# Mutations in a nanobody against an Alteromonadaceae integron gene cassette protein

The target is an integron gene cassette protein from Alteromonadaceae.

Target sequence: MNRPHSRADHARRNTRRNPLRKSNSAQYENIDKQILALHQAMVKKLIAKPELRQHVIDTIELRYANGQLRHGGYLVWSCLMECIDDTPDSFIEGVLADTPQMRKLRRRTPFVNVLTEQEREQALLG

Starting nanobody, numbered sequentially: EVQLVESGGGVVQPGGSLRLSCVASRISIKNHNMAWYRQTPGNQRDWLATILSTGLTKYADSVKGRFTVSRDNAKNTVYLQMNSLRPEDTALYYCRDLDNDYWGQGTLVTVSS

Backbone model:
């Protein structure tokens, strides 16, 4: 008859939190914050996993060639991708910059297929 | 409105050096990514160098090793140091704020003997 109260409460709390994603109202209020949170996770993964970088570079080149990325944005993304190994802190700072240009560039990020769905969900939980 | 004013152009002999300046007004460039371009008559503007707000730089192959871009945020200024100048470097030189589609009026560099 002696059940561990704290263990059951802890397990139930963790289970509810894991399967329940926040509603669309949080997305309405914080779209740019969510994009930034995703980029915080993506910059870490791109530093840690060099094999993902070529797909990002190819995306930048393709979008520029197809007129889907303006020359100014192309220069910024290309410069950032070149610096990952030599100055990873500057790469992080540049991608995550809280400026109107970088907010606009992050909304159309070339960091496609960097995060798995699980990693994306974890980044948005904060 | 962002205003960019280039200066420091002039006439130099081949092998010479010039330092161009780009002074920004009505906006702090501290958080802006900046670039230099040049244009010869009848041609499109060619990109030369980029400097990010973080200080990271990238150069076109045609100027790598001869040109150096730098910034002084306290003076709200971007510089282009041009060394070992060649006649084919003769052009109108522009700076650009990459955050928007704004350009200066340019400064003329002529390299001739």
């Amino acid at each position: 008859m002696n059940r561990p109260h704290s263990r059951a409460d802890h397990a139930r709390r963790n289970t509810r939190r894991n399967p329940l994603r926040k509603s669309n109202s949080a997305q309405y209020e914080n779209i740019d914050k969510q994009i930034l949170a995703l980029h915080q996770a993506m910059v870490k993964k791109l530093i840690a996993k060099p094999e993902l970088r070529q797909h990002v570079i190819d995306t930048i080149e393709l979008r520029y060639a197809n007129g889907q990325l303006r020359h100014g944005g192309y220069l910024v993304w290309s410069c950032l991708m070149e610096c990952i190994d030599d100055t990873p802190d500057s790469f992080i700072e540049g991608v995550l910059a809280d400026t109107p240009q970088m907010r606009k560039l992050r909304r159309r990020t070339p960091f496609v297929n960097v995060l798995t769905e699980q990693e994306r969900e974890q980044a948005l939980l904060g | 409105e962002v205003q960019l004013v280039e200066s420091g152009g002039g006439v130099v002999q081949p092998g010479g050096s010039l330092r161009l300046s780009c002074v920004a007004s009505r906006i702090s460039i501290k958080n802006h990514n900046m670039a230099w371009y040049r244009q010869t008559p009848g041609n499109q503007r060619d990109w030369l160098a980029t400097i990010l707000s973080t200080g990271l730089t990238k150069y076109a192959d045609s100027v790598k090793g001869r040109f150096t871009v730098s910034r002084d945020n306290a003076k709200n200024t971007v510089y282009l140091q041009m060394n070992s100048l060649r006649p084919e470097d003769t052009a109108l030189y522009y700076c650009r704020d990459l955050d928007n589609d704004y350009w200066g009026q340019g400064t003329l560099v002529t390299v001739s003997s």

All structures and effects described here come from computer prediction, not from measurement.

## T54S

T54, in the nanobody's CDR2, rests against target E93, and T54S removes its methyl group. Predicted binding is weaker, so the starting design remains the incumbent. Serine holds no lasting contact with the target, which suggests that the nonpolar part of threonine matters more here than the hydroxyl both residues share.

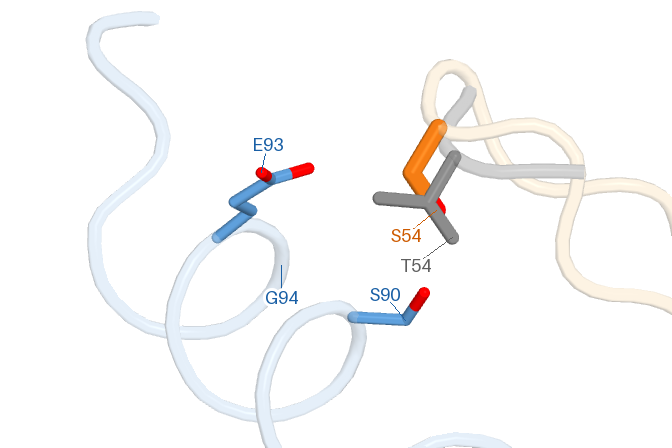
T54S near target S90, E93 and G94, with the old side chain in gray, the new one in orange and the target's residues in blue. Each close-up shows one of several predicted models, with close polar atoms joined by dashes; only those that persist from model to model count as bonds in the text.

## L52I

L52 of CDR2 lies on a hydrophobic stretch of target helix made up of V76, C79 and L80. With isoleucine in its place, predicted binding is essentially unchanged, and leucine stays. I52 reaches the same residues, so the patch seems to accept an aliphatic side chain of this size with either branching pattern.

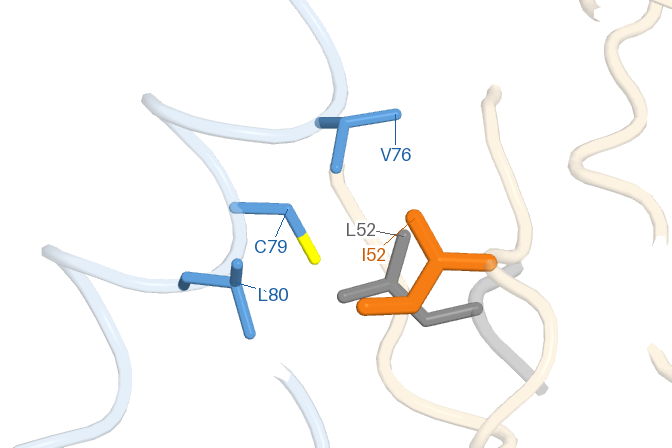
L52I with target V76, C79 and L80.

## N31Y

In CDR1, N31 touches T99 in a target loop. N31Y swaps its small amide for an aromatic ring. The variant is level with the incumbent in predicted binding and is not kept. Tyrosine also touches only T99, so the added bulk apparently finds nothing more to engage.

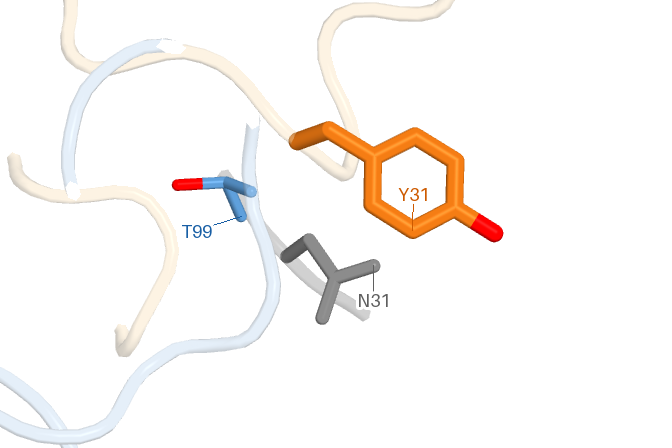
N31Y beside target T99.

## N33F

N33, also in CDR1, sits against target V76 and forms a hydrogen bond with target Q101. Replacing it with phenylalanine makes predicted binding weaker, and asparagine is retained. The ring still meets V76 but cannot supply the hydrogen bond. A larger hydrophobic surface probably does not make up for the lost polar partner of Q101.

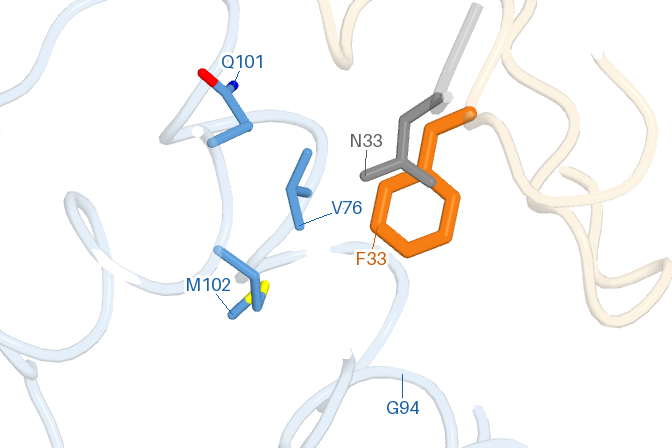
N33F among target V76, G94, Q101 and M102.

## L98V

The side chain of L98, in CDR3, contacts target L75, while its backbone hydrogen-bonds to target Q101. L98V shortens it by one carbon. Predicted binding hardly moves, and the incumbent stands. Valine only grazes target G72, L75 and V76, and the backbone bond is no longer seen. The contacts do not explain why this costs so little, though a compact branched side chain may fill enough of the space.

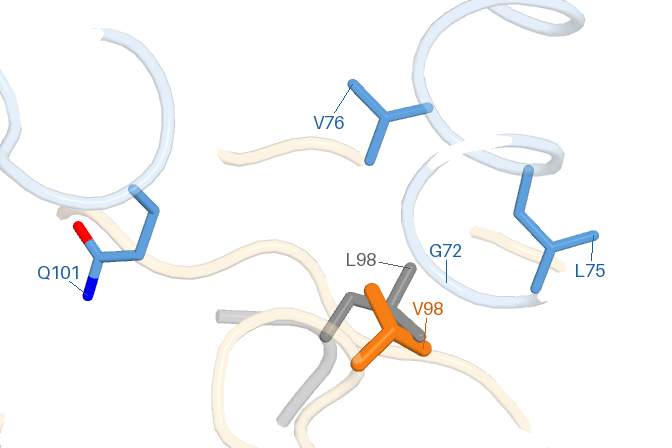
L98V with target G72, L75, V76 and Q101.

## D99G

Next along CDR3, D99 leans on target Q101. D99G removes the side chain and its negative charge. Predicted binding is stronger, and this variant becomes the incumbent. Glycine makes only faint contact with Q101, so the gain does not come from new packing at this position. One plausible reading is that the carboxylate was a liability, since a charge is costly to desolvate when it has no complementary partner.

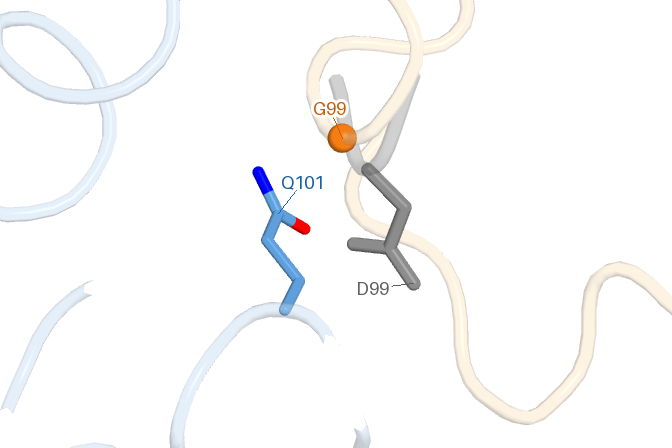
D99G beside target Q101.

## L98S

In the incumbent, which now carries D99G, nanobody L98 touches target G72 and L75 and keeps its backbone hydrogen bond to Q101. L98S puts a small polar residue there. The result is much weaker predicted binding, and leucine stays. Serine retains the G72 contact but loses both L75 and the hydrogen bond. Valine did without that bond at little cost, albeit before D99G, so the likelier problem is that serine has too little bulk and nonpolar surface.

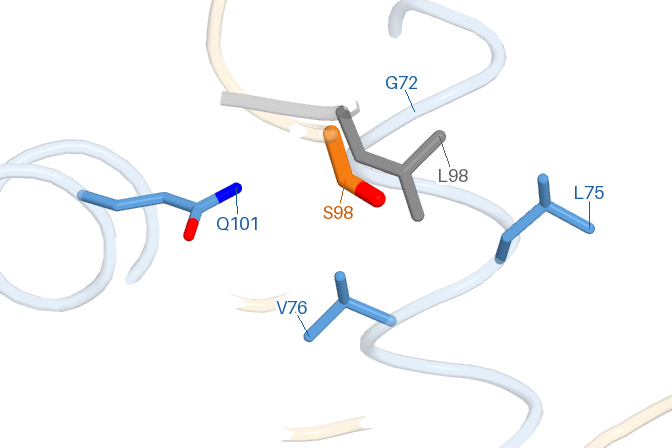
L98S with target G72, L75, V76 and Q101.

## K58R

K58 of CDR2 runs alongside target C79 and E82, forming a salt bridge with the latter. K58R keeps the positive charge but spreads it over a guanidinium group. There is no appreciable change in predicted binding, so lysine remains. Arginine preserves the contacts and the salt bridge and also reaches target S78. Either basic residue appears to satisfy E82.

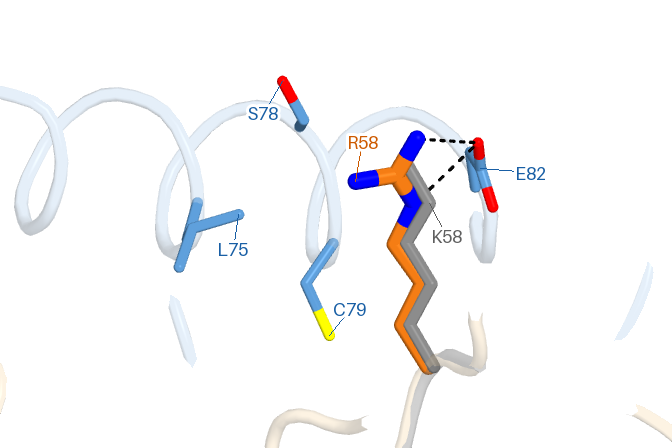
K58R with target L75, S78, C79 and E82.

## L98T

L98T places threonine at the CDR3 position where leucine contacts target G72 and L75 and bonds through its backbone to Q101. Predicted binding matches that of the incumbent, which is kept. Threonine loses L75 but holds G72 and the backbone bond, and it adds another hydrogen bond to Q101. That bond may offset the lost packing. Since valine is also tolerated and serine is not, the position seems to need a branched side chain more than leucine itself.

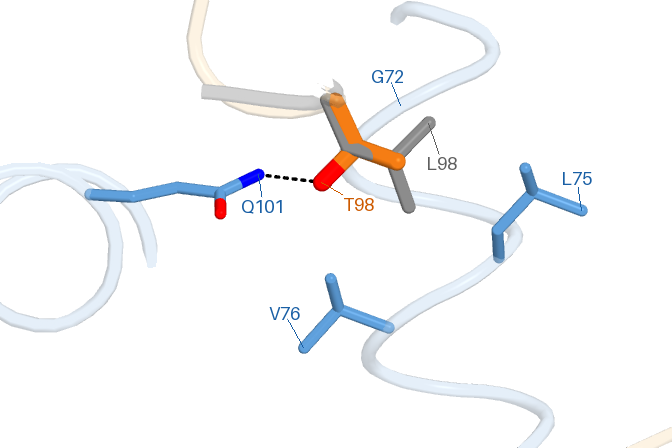
L98T with target G72, L75, V76 and Q101.

## T54V

Nanobody T54 still contacts target E93. T54V exchanges its hydroxyl for a methyl group while keeping nearly the same shape. This gives stronger predicted binding, and the incumbent is now D99G/T54V. Valine touches target G94 as well as E93. Glycine leaves the helix surface exposed, and a nonpolar group can probably settle closely against it. The serine variant points the same way: removing a methyl hurts, while adding one helps.

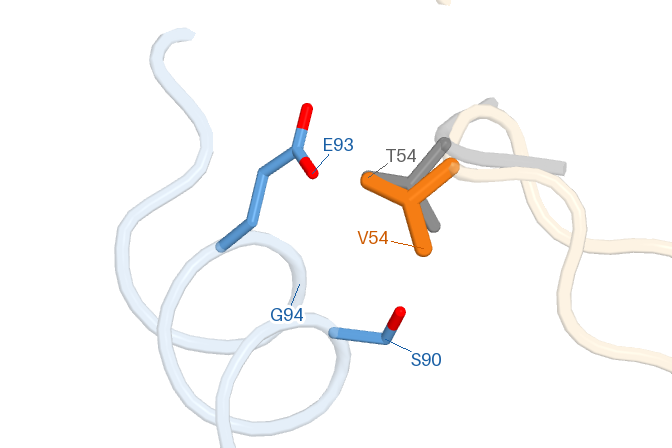
T54V with target S90, E93 and G94.

## L56A

L56 in CDR2 lies against target C83 and S90, and L56A trims it to a methyl group. Predicted binding comes out stronger, making D99G/T54V/L56A the incumbent. Alanine keeps C83 and gives up S90, but contacts appear elsewhere: nanobody T50 meets target C79, V54 meets S90, and L98 meets V76. The leucine may have been holding the two surfaces slightly apart, so that a smaller residue lets the rest of the nanobody sit closer.

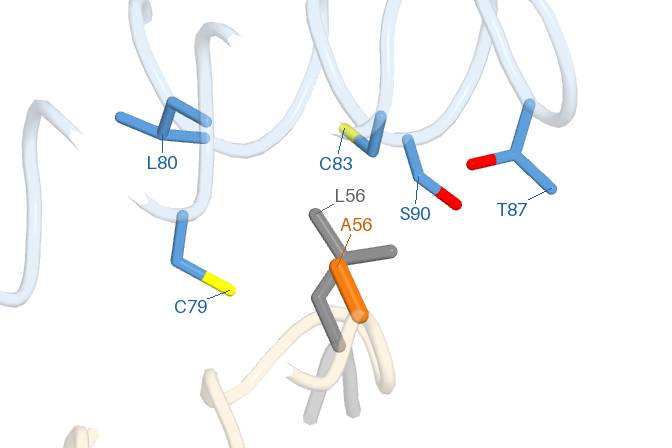
L56A with target C79, L80, C83, T87 and S90.

## R96K

R96, at the base of CDR3, just brushes target H71 and G72. With the shorter lysine in its place, predicted binding is about the same, and arginine is retained. K96 has no persistent contact with the target, suggesting that the light touch of arginine contributes little.

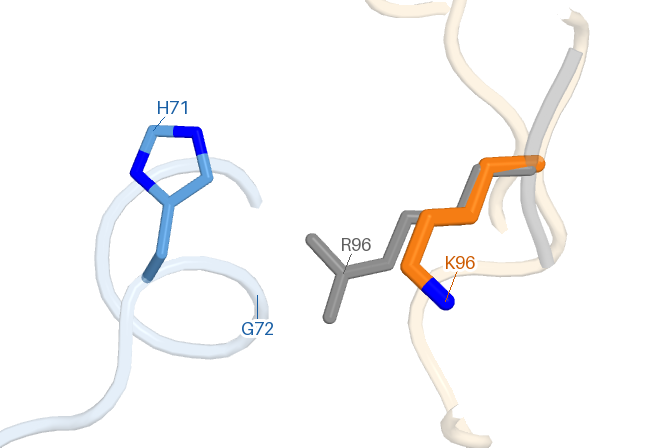
R96K near target H71 and G72.

## G99L

Nanobody G99 is only marginally in contact with target Q101, and G99L adds a large hydrophobic side chain. Predicted binding is neither stronger nor weaker to any real degree, so glycine stays. Leucine reaches target V76, Q101 and L105, and nanobody N100 now touches and hydrogen-bonds to Q101. In exchange, N33 and the L98 backbone lose their hydrogen bonds to Q101, and V54 loses target G94. The gains and losses appear to cancel.

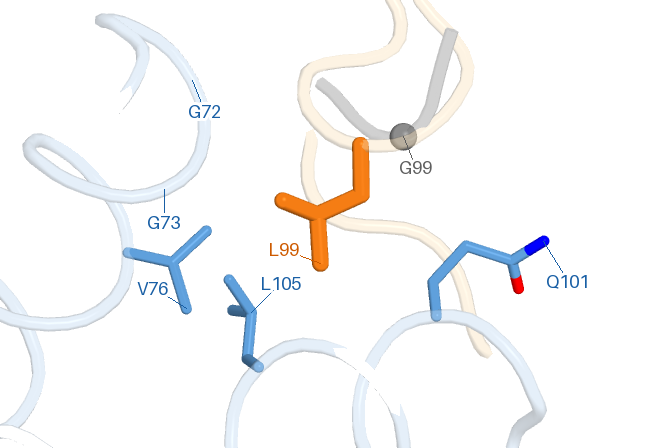
G99L with target G72, G73, V76, Q101 and L105.

## G99N

G99N replaces the same glycine, with its faint Q101 contact, by a neutral counterpart of the original aspartate. The variant ties with the incumbent in predicted binding and is not carried forward. Asparagine rests on Q101, and the backbone of nanobody V54 gains a hydrogen bond to target S90. Meanwhile N31 loses target T99, and L98 loses G72 and V76. Glycine, leucine and asparagine fare alike, which supports the inference that D99G helps by removing charge rather than bulk.

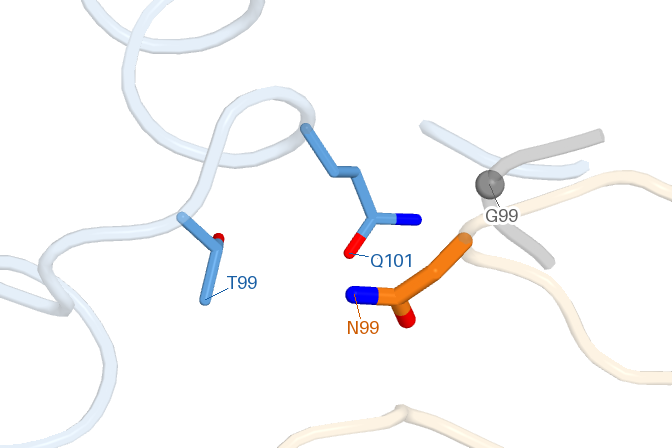
G99N with target T99 and Q101.

## L52Y

L52Y introduces a large, hydroxyl-bearing ring where nanobody L52 covers target V76, C79 and L80. Predicted binding is far weaker, and the incumbent holds. The variant has no reliably modelled binding position, so its contacts cannot be interpreted. Given that isoleucine fits, tyrosine is probably too bulky or too polar for this patch.

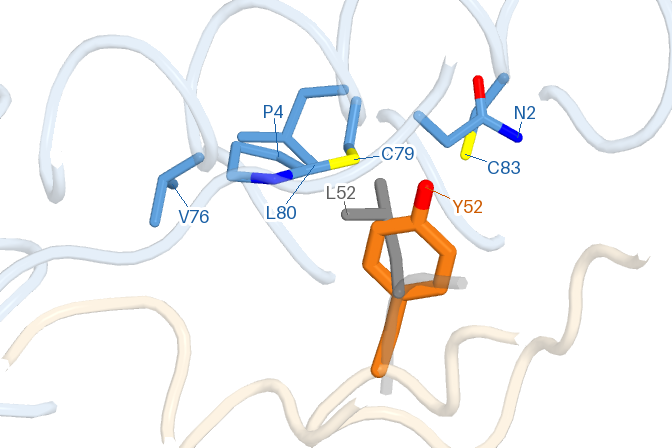
L52Y with target N2, P4, V76, C79, L80 and C83.

## T50L

T50 of CDR2 has been in contact with target C79 since L56A. T50L makes it longer and fully nonpolar. The mutation leaves predicted binding much as it was, and threonine stays. Leucine touches target L75 as well as C79, but nanobody L98 loses L75 and V76. The two leucines may be competing for the same surface, leaving no net gain.

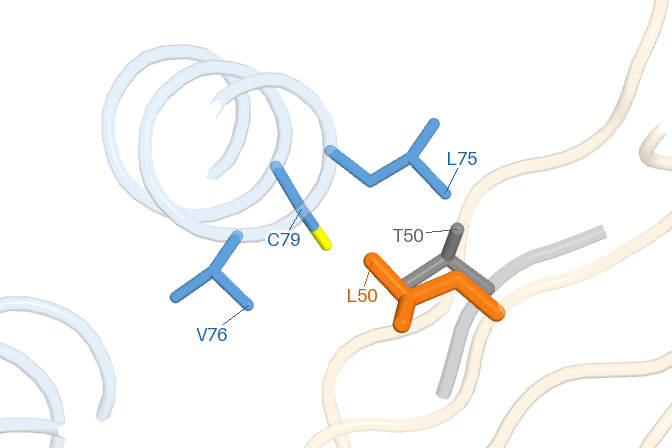
T50L with target L75, V76 and C79.

## T54V/L56A/D99G

The best design overall carries T54V/L56A/D99G. Its predicted binding is far stronger than that of the starting nanobody, and its interface is modelled with confidence.

Final sequence: EVQLVESGGGVVQPGGSLRLSCVASRISIKNHNMAWYRQTPGNQRDWLATILSVGATKYADSVKGRFTVSRDNAKNTVYLQMNSLRPEDTALYYCRDLGNDYWGQGTLVTVSS

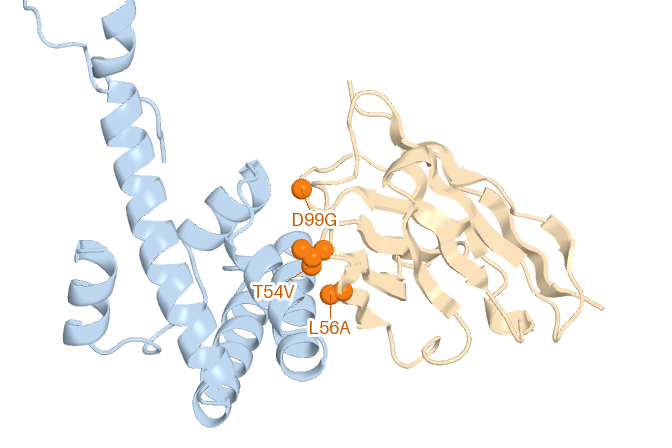
The final complex, with the target in pale blue, the nanobody in pale orange and the positions of T54V/L56A/D99G as orange spheres.

## What the predictions favor on this target

The modelled interface centers on the target's helical surface from H71 to C83. Nanobody position 52 covers V76, C79 and L80, and the predictions favor leucine or isoleucine there, with tyrosine to be avoided. Position 98 meets G72, L75 and V76 and does best with a branched residue: leucine, valine and threonine all serve, while serine is very costly. Framework residues Y37, which hydrogen-bonds to target H71, and W47, which touches L75, complete this face, although neither was mutated.

Toward target C83, S90, E93 and G94, the predictions favor compact nonpolar side chains in CDR2. Valine at 54 does better than threonine, which does better than serine, and alanine at 56 does better than leucine.

Among the polar contacts, asparagine at 33 pairs with target Q101 and is preferred to phenylalanine. Lysine and arginine at 58 pair equally well with target E82. Position 99 accepts uncharged residues of quite different sizes, and aspartate is the one to avoid. Added bulk at 31, 50 or 99 brings no predicted benefit, and at 50 and 99 the new contacts come at the expense of existing ones.